Q: What surface of the target does the binder cover?

A: The site is a patch of strands and loops beside a short stretch of helix, on an NAD(P)H dehydrogenase (quinone) from Actinomycetes. Every structure and binding effect here is computed, not measured.

Q: The target sequence is: MLPLASVAAMQGRIAMYHALGEGVSPIKLKTVASAVFTRPEIATVGVSQAAIDDGEVPARTVMLPLNTNPRAKMSGLRRGFVKIFCRPATGVVIGGVVVAPNGSELILPIAIAVQNNLTVNDLAATFSVYPSLTGSITEAARQLMRHDDLD

The starting design, a 70-residue minibinder, is: HHHHSREQRELEVKIFIEIMEEELREIRRRNGDISPEELIEEIDEYLERYEDVFNEEELDEIRREVIKAL

Structure prediction before any mutation:
Amino acid sequence: MLPLASVAAMQGRIAMYHALGEGVSPIKLKTVASAVFTRPEIATVGVSQAAIDDGEVPARTVMLPLNTNPRAKMSGLRRGFVKIFCRPATGVVIGGVVVAPNGSELILPIAIAVQNNLTVNDLAATFSVYPSLTGSITEAARQLMRHDDLD
Amino acid sequence: HHHHSREQRELEVKIFIEIMEEELREIRRRNGDISPEELIEEIDEYLERYEDVFNEEELDEIRREVIKAL
Repeated sequence: MLPLASVAAMQGRIAMYHALGEGVSPIKLKTVASAVFTRPEIATVGVSQAAIDDGEVPARTVMLPLNTNPRAKMSGLRRGFVKIFCRPATGVVIGGVVVAPNGSELILPIAIAVQNNLTVNDLAATFSVYPSLTGSITEAARQLMRHDDLD
Repeated sequence: HHHHSREQRELEVKIFIEIMEEELREIRRRNGDISPEELIEEIDEYLERYEDVFNEEELDEIRREVIKAL
């Protein structure tokens, strides 16, 4: 097991290389998030939307615009979105996308879910500070919950 | 997820077109001498980074709408 500081430094180097557009063959685990530091940032983890669209990976998907987020509204943020991908039957989170200011910071809850086989139910049940941009992650997960899982 | 998925994909595309248009305005503001050809290269490089997020049809739509706005 790598020390925590070493893992964080490695993930930071991967993100930097992607932002600079340099061809990098990093240590890429399924659970390792990546980011492009555009405005706003683009962060992704897990399976891609393309793999789902091509039928390579079965999934349920959701996209939630950031402009529905109370914190984003307070800050005047009008652009951006969150995506979560989960297995069709179990709801296990298998990927996601964050296009947002500080998206590289916001992707971590989804990355943790992918790494630990958490479900959209687990994410939806996790308390986010209100108002917060991470509230869009838990709300997107809630939209992916099966009807009989909602009370 | 039927109608809602398609509606979400279309909304995602619209949001992203707005993001790209703002980014291009910023590029022009910083580099007023940039040629139309260079702007199109910037658009194409930008869209390559989203091939994992959008399918080919969506990327073509985004490209077309962003170029129209130049």

Each step edits the best binder so far, the working design. What does R9I+I15L+Y46F do?

A: It is predicted to impair binding. The edits make both binder helices more hydrophobic overall, but neither version has a reliable placement on the target, so the comparison is uncertain and contacts cannot explain it. The starting design stays.

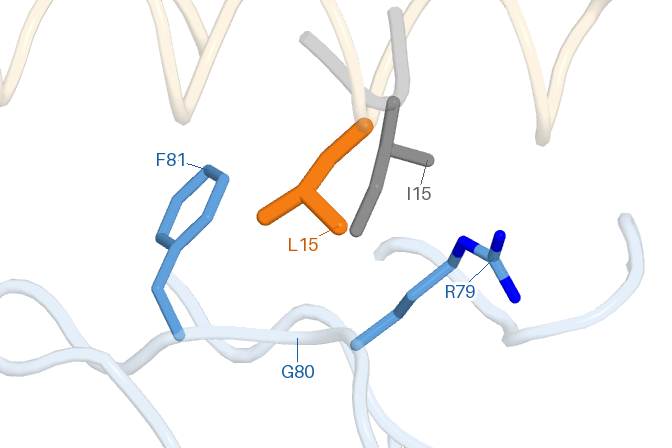
I15L near target Arg79, Gly80 and Phe81, with the old binder overlaid on the new pose (old side chain gray, new orange, target residues blue). Only one of the repeated predictions is pictured each time, with dashes for its possible hydrogen bonds; a bond that most other predictions lack is treated as absent in the text.

Q: What about N31H+Y46H+Y50F?

A: This is expected to be a far stronger binder, and it becomes the working design. A credible pose appears. In the binder's second helix, His46 rests on target Phe37 and hydrogen-bonds to the backbone of target Arg39, while Phe50 lies against target Pro40 and Ile42. His31, in a binder loop, makes no lasting contact. The helix edits seem the likelier contributors, though none is isolated.

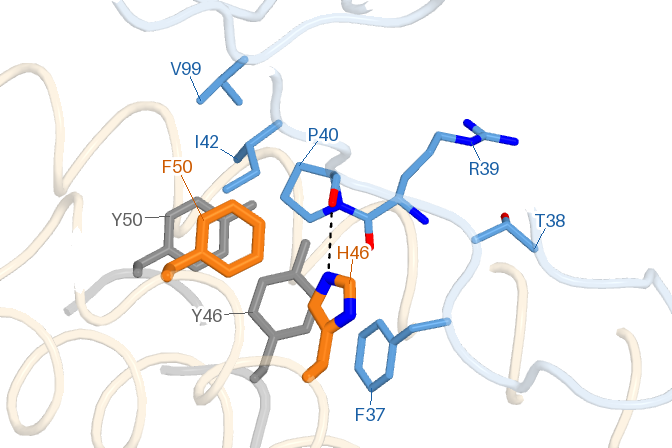
Y46H and Y50F with target Phe37, Arg39, Pro40 and Ile42.

Q: And I19M, in the first helix?

A: It is predicted to improve binding and is kept. Isoleucine touches target Pro40 and Arg79; methionine retains both and reaches Gly80 and Val99, probably because it is longer and more flexible. Binder Ile34, His46 and Phe54 also gain contacts, with target Val36, Arg39 and Phe81 respectively.

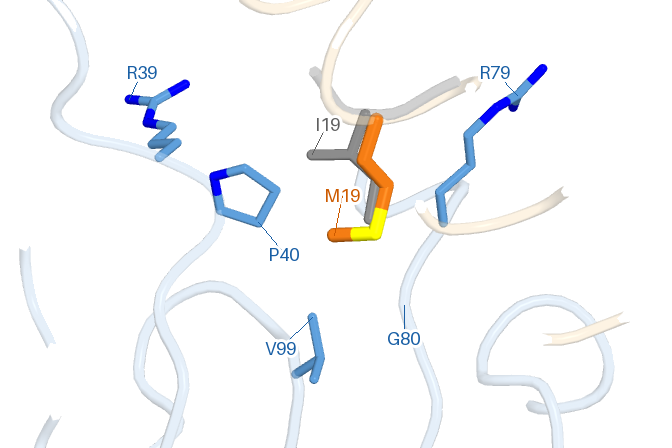
I19M among target Pro40, Arg79, Gly80 and Val99.

Q: How does R9A+E23I+V53K fare?

A: It is predicted to be severely damaging and is dropped, with no dependable pose left. In the working design, binder Arg9 forms a salt bridge with target Asp53, binder Glu23 lies against target Phe37 and Arg39, and binder Val53 touches target Ile42 and Val97. Removing two charges and putting another on a hydrophobic patch could each contribute.

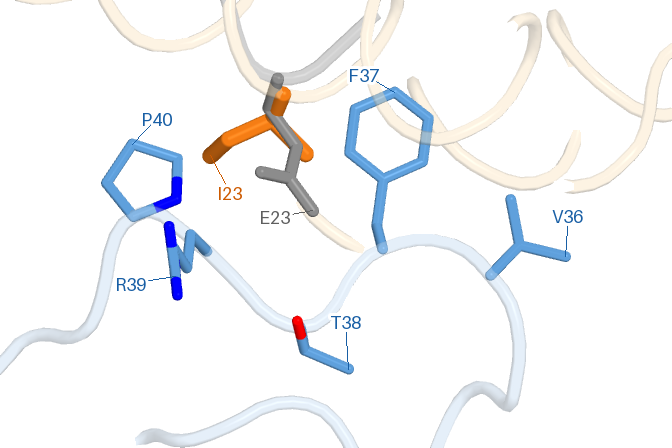
E23I near target Phe37 and Arg39, overlaid on the earlier pose.

Q: What happens with R9E+E23A+R49E?

A: The step is predicted to destabilize the complex greatly, and is discarded. The placement becomes uncertain. Binder Glu9 would face the like charge of target Asp53, and Ala23 would offer little to target Phe37 and Arg39. Binder Arg49 only grazes target residues 30 to 33 and Ile42, so its part is unclear.

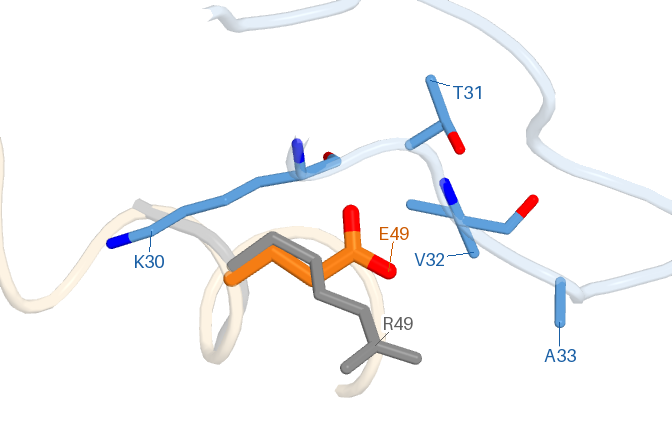
R49E near target Lys30, Thr31, Val32 and Ala33, overlaid on the earlier pose.

Q: And E23Q alone?

A: It is expected to be a weaker binder, so Glu23 stays. Glutamine still touches target Phe37 and Arg39, and binder Arg49 gains target Ala33. However, binder His46 loses its packing on target Arg39 and a hydrogen bond to the Pro40 backbone. Since the shape hardly changes, the negative charge near that arginine probably matters.

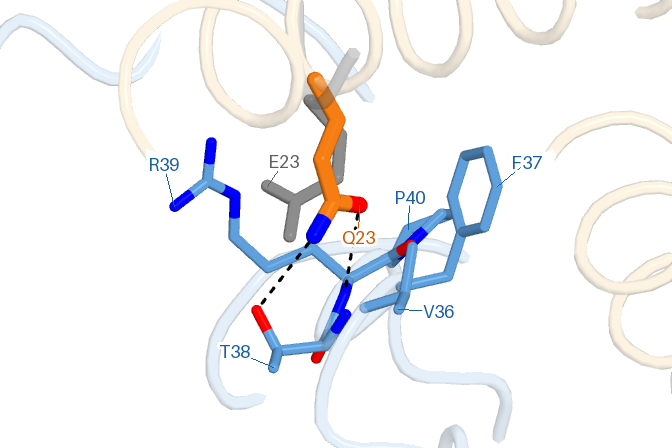
E23Q beside target Phe37 and Arg39.

Q: What does M19W+I27V+I34Y do?

A: The combination is predicted to impair binding and is set aside. Binder Trp19 reaches target Ala100 and Pro101 but gives up Gly80. Binder Val27 keeps target Val36 and Phe37, and Tyr34 keeps Val36, while binder Phe54 loses target Phe81. The rigid ring may fit less well than methionine, but the other edits could be responsible.

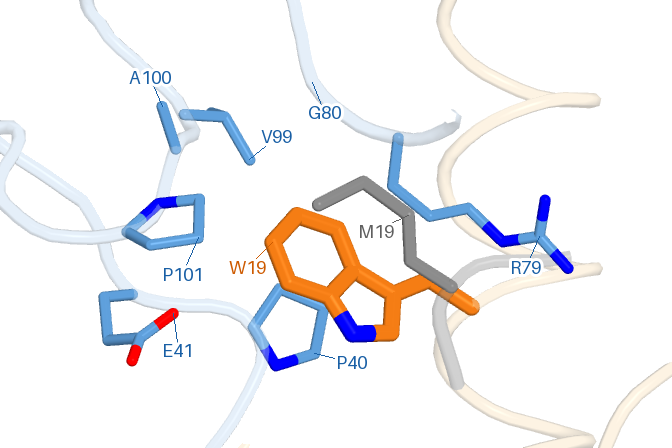
M19W among target Pro40, Arg79, Gly80, Val99, Ala100 and Pro101.

Q: How about M19Q?

A: This is expected to be a much weaker binder, with no trustworthy pose, and Met19 stays. Glutamine is similar in length, but its polar amide is probably a poor match for the nonpolar surfaces of target Pro40 and Val99 that methionine covers.

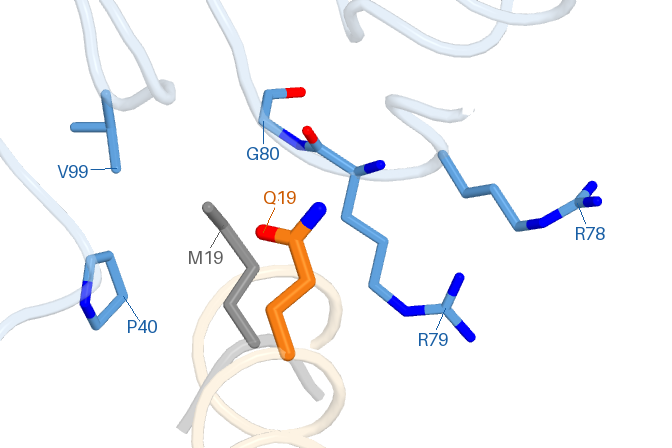
M19Q near target Pro40, Arg79, Gly80 and Val99, overlaid on the earlier pose.

Q: What comes of E12L+R30A+R49E?

A: It is predicted to be very damaging and is not kept. The binder no longer settles in a definite position. Its Glu12 lies against target Met63 and Phe81 and pairs with Lys83; leucine could supply packing but no charge. Alanine also removes the side chain of binder Arg30, which hydrogen-bonds to the backbone of target Val36. Those losses cannot be separated from R49E.

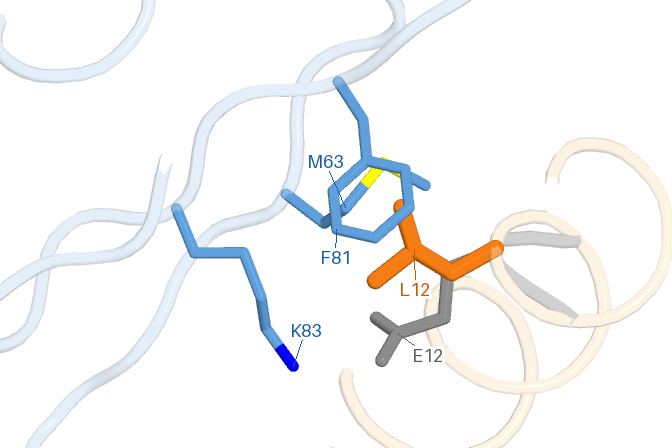
E12L near target Met63, Phe81 and Lys83, overlaid on the earlier pose.

Q: And R9H+E18Q+E22Q?

A: Together they are predicted to destabilize the complex sharply, leaving the pose unresolved, and they are dropped. Binder Glu18 and Glu22 both form salt bridges with target Arg79, which neutral glutamines cannot do. Histidine, shorter than arginine and mostly uncharged, is also unlikely to preserve the bridge to target Asp53.

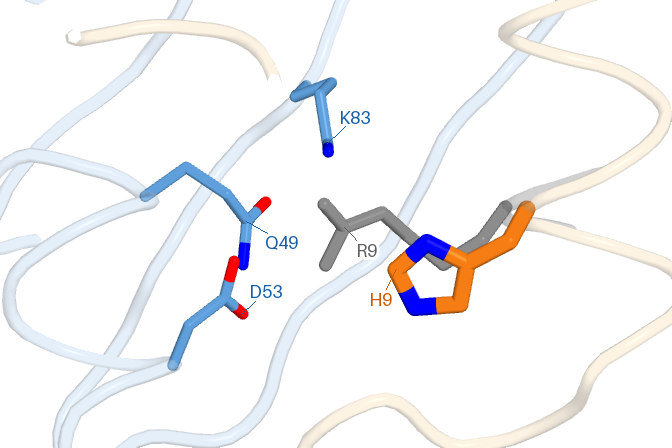
R9H near target Gln49, Asp53 and Lys83, overlaid on the earlier pose.

Q: What does E23R do?

A: It is predicted to impair binding severely, so the working design stands. Binder Arg23 hydrogen-bonds to the backbone of target Val36, but leaves Phe37 and puts a positive charge beside Arg39. Binder Glu42 also loses target Val36. With E23Q, this suggests an order of preference: negative, then neutral, then positive.

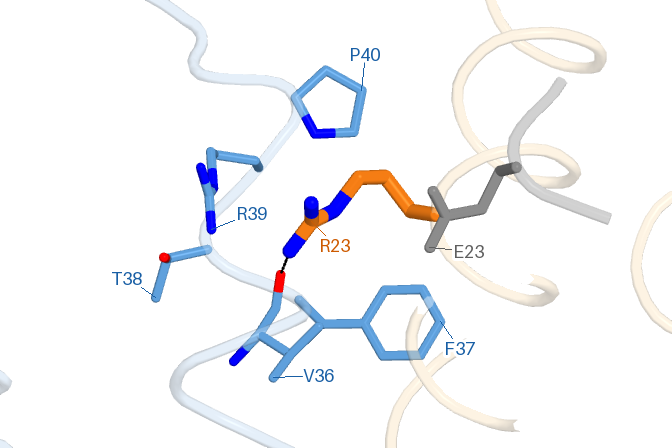
E23R beside target Val36, Phe37 and Arg39.

Q: And F50V?

A: It is predicted to be tolerated, with no clear gain, so Phe50 stays. Valine still touches target Ile42, as binder Phe16 now does too. Binder Met20 loses target Pro40, and binder His46 loses its packing and hydrogen bond with target Arg39. A smaller hydrophobic side chain apparently suffices here.

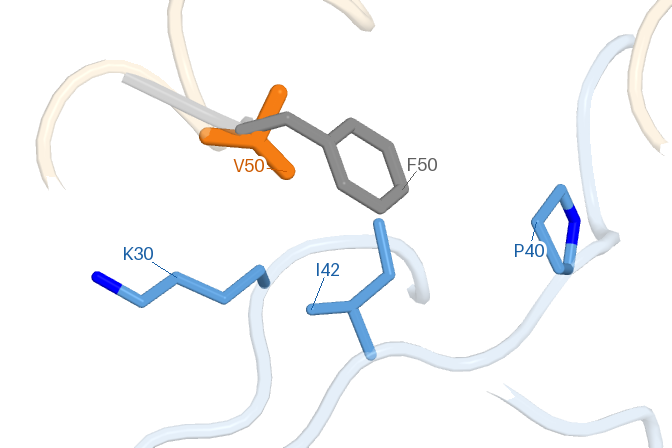
F50V with target Lys30, Pro40 and Ile42.

Q: How does M20D fare?

A: It is predicted to destabilize the complex badly and is discarded. Binder Met20, in the first helix, sits against target Phe37 and Pro40, whereas the aspartate version has no convincing pose. A short, charged side chain probably loses that packing and is costly to shield from water.

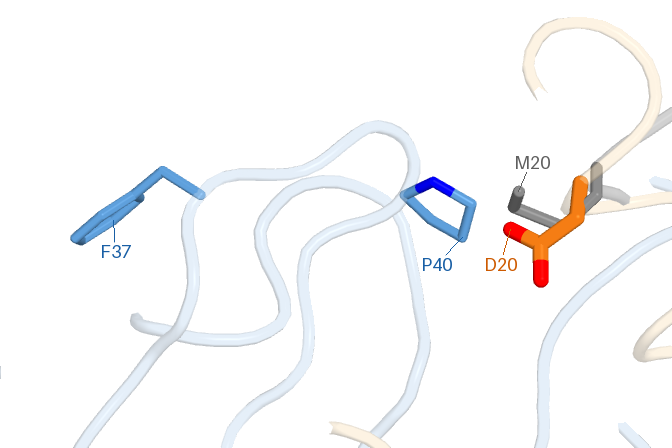
M20D with target Phe37 and Pro40.

Q: What about E18F+R30K+R49V?

A: This is expected to be a far weaker binder, and it is not adopted. Its placement is unreliable. Binder Phe18 cannot form the salt bridge with target Arg79, and Lys30 may not reproduce arginine's hydrogen bond to the target Val36 backbone. The glancing contacts of binder Arg49 say little about its share.

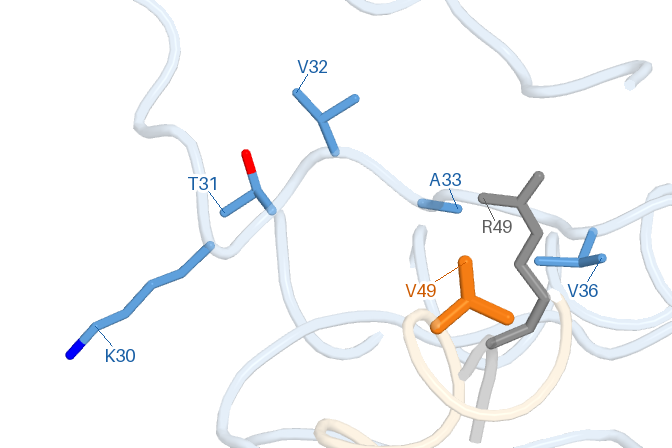
R49V near target Lys30, Thr31, Val32, Ala33 and Val36.

Q: And V53T, in the second helix?

A: It is predicted to be advantageous and joins the working design. Threonine keeps valine's branched shape and its contact with target Ile42, though not Val97. Binder Phe54 loses target Phe81, while binder Glu23 gains a salt bridge to target Arg39. A subtle repositioning may be responsible, since the local contacts do not explain the gain.

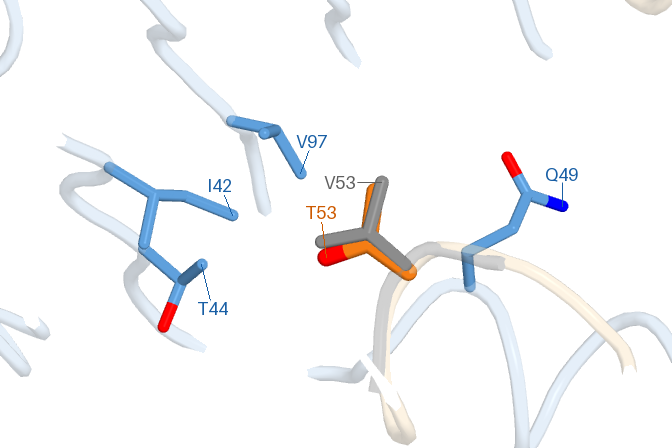
V53T with target Ile42, Thr44, Gln49 and Val97.

Q: What does R9M+F16L+M19F do?

A: It is predicted to be highly damaging, with no clear pose, and is dropped. Binder Met9 cannot form a salt bridge with target Asp53. Binder residues 16 and 19 both cover target Pro40 and Val99, so shrinking one and stiffening the other may disturb their shared fit. No single edit can be blamed.

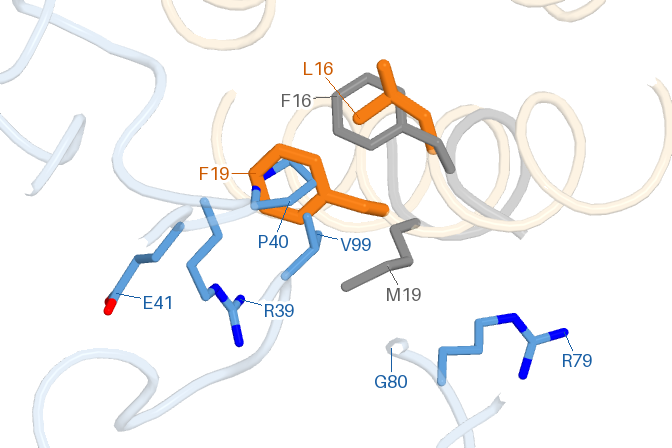
M19F and F16L near target Pro40, Arg79, Gly80 and Val99, overlaid on the earlier pose.

Q: And R9F+E22M+R30E?

A: The step is predicted to impair binding heavily and is not carried forward. The pose again becomes doubtful. Binder Glu30 would relieve a like-charge approach to target Arg39, but any benefit is plausibly outweighed by losing the salt bridges from binder Arg9 to target Asp53 and binder Glu22 to target Arg79.

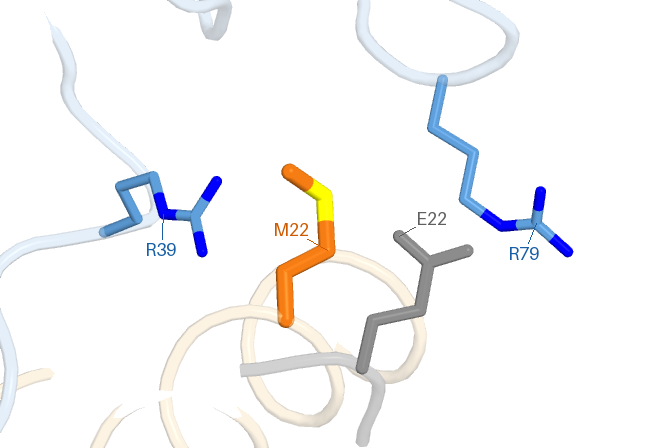
E22M near target Arg39 and Arg79, overlaid on the earlier pose.

Q: What happens with S5Y+F16L+E38Q?

A: This is expected to be a stronger binder and becomes the working design. Where binder Ser5 has no steady contact, the longer Tyr5 hydrogen-bonds to target Gln49 and Asp53. Binder Leu16 keeps target Pro40 but releases Val99, which binder Phe50 picks up. Binder Met19 extends to target Ala100 and Pro101, while binder Met20 loses target Pro40. Binder residue 38 has no stable contact before or after. Tyr5 is a plausible but unisolated contributor, and Leu16 is evidently acceptable in this combination.

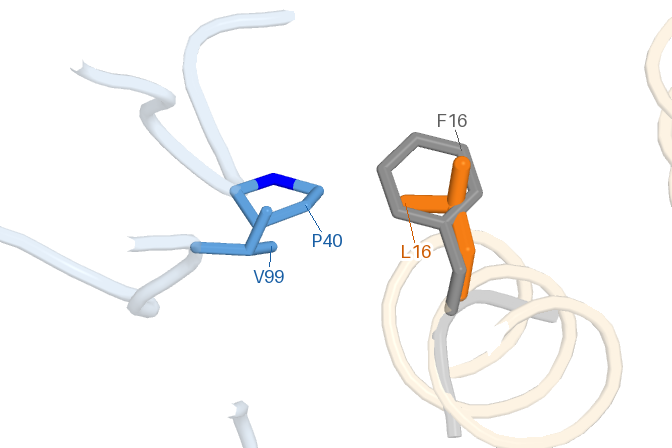
F16L with target Pro40 and Val99.

Q: Which design is best overall?

A: That one, carrying S5Y+F16L+I19M+N31H+E38Q+Y46H+Y50F+V53T. It has a confidently modelled interface and is expected to be a far stronger binder than the start.

Its sequence is: HHHHYREQRELEVKILIEMMEEELREIRRRHGDISPEQLIEEIDEHLERFEDTFNEEELDEIRREVIKAL

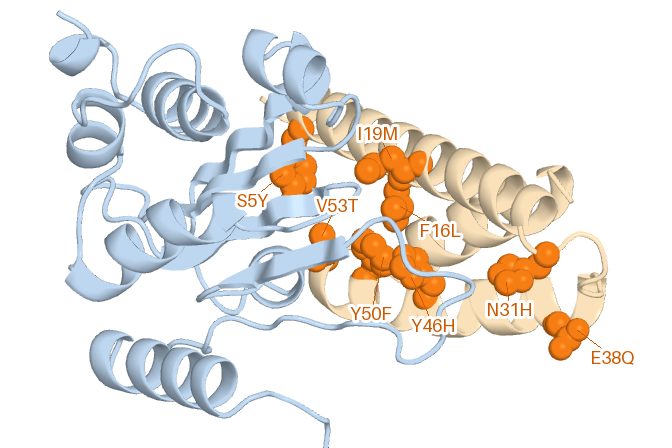
The final complex, with the target pale blue, the binder pale orange and side chains that differ from the start as orange spheres.

Q: What does this target want from a binder?

A: The predictions favor a hydrophobic center over target Phe37, Pro40, Ile42 and Val99. On the binder, that means methionine at 19 and 20, leucine or phenylalanine at 16, and phenylalanine or valine at 50. His46 adds hydrogen bonds to the target's loop backbone, and threonine is preferred to valine at 53.

Around that center, they favor complementary charges. Binder Glu23 facing target Arg39 has the most direct support. The other modelled pairings come with evidence only from combined edits: binder Glu18 and Glu22 with target Arg79, binder Glu12 with target Lys83, and binder Arg9 with target Asp53, joined by the hydrogen bonds of binder Tyr5.

The clearest things to avoid, by these predictions, are glutamine at binder position 19, aspartate at 20, and a neutral or especially a positive side chain at 23. Combinations that remove the surrounding salt bridges are also consistently disfavored.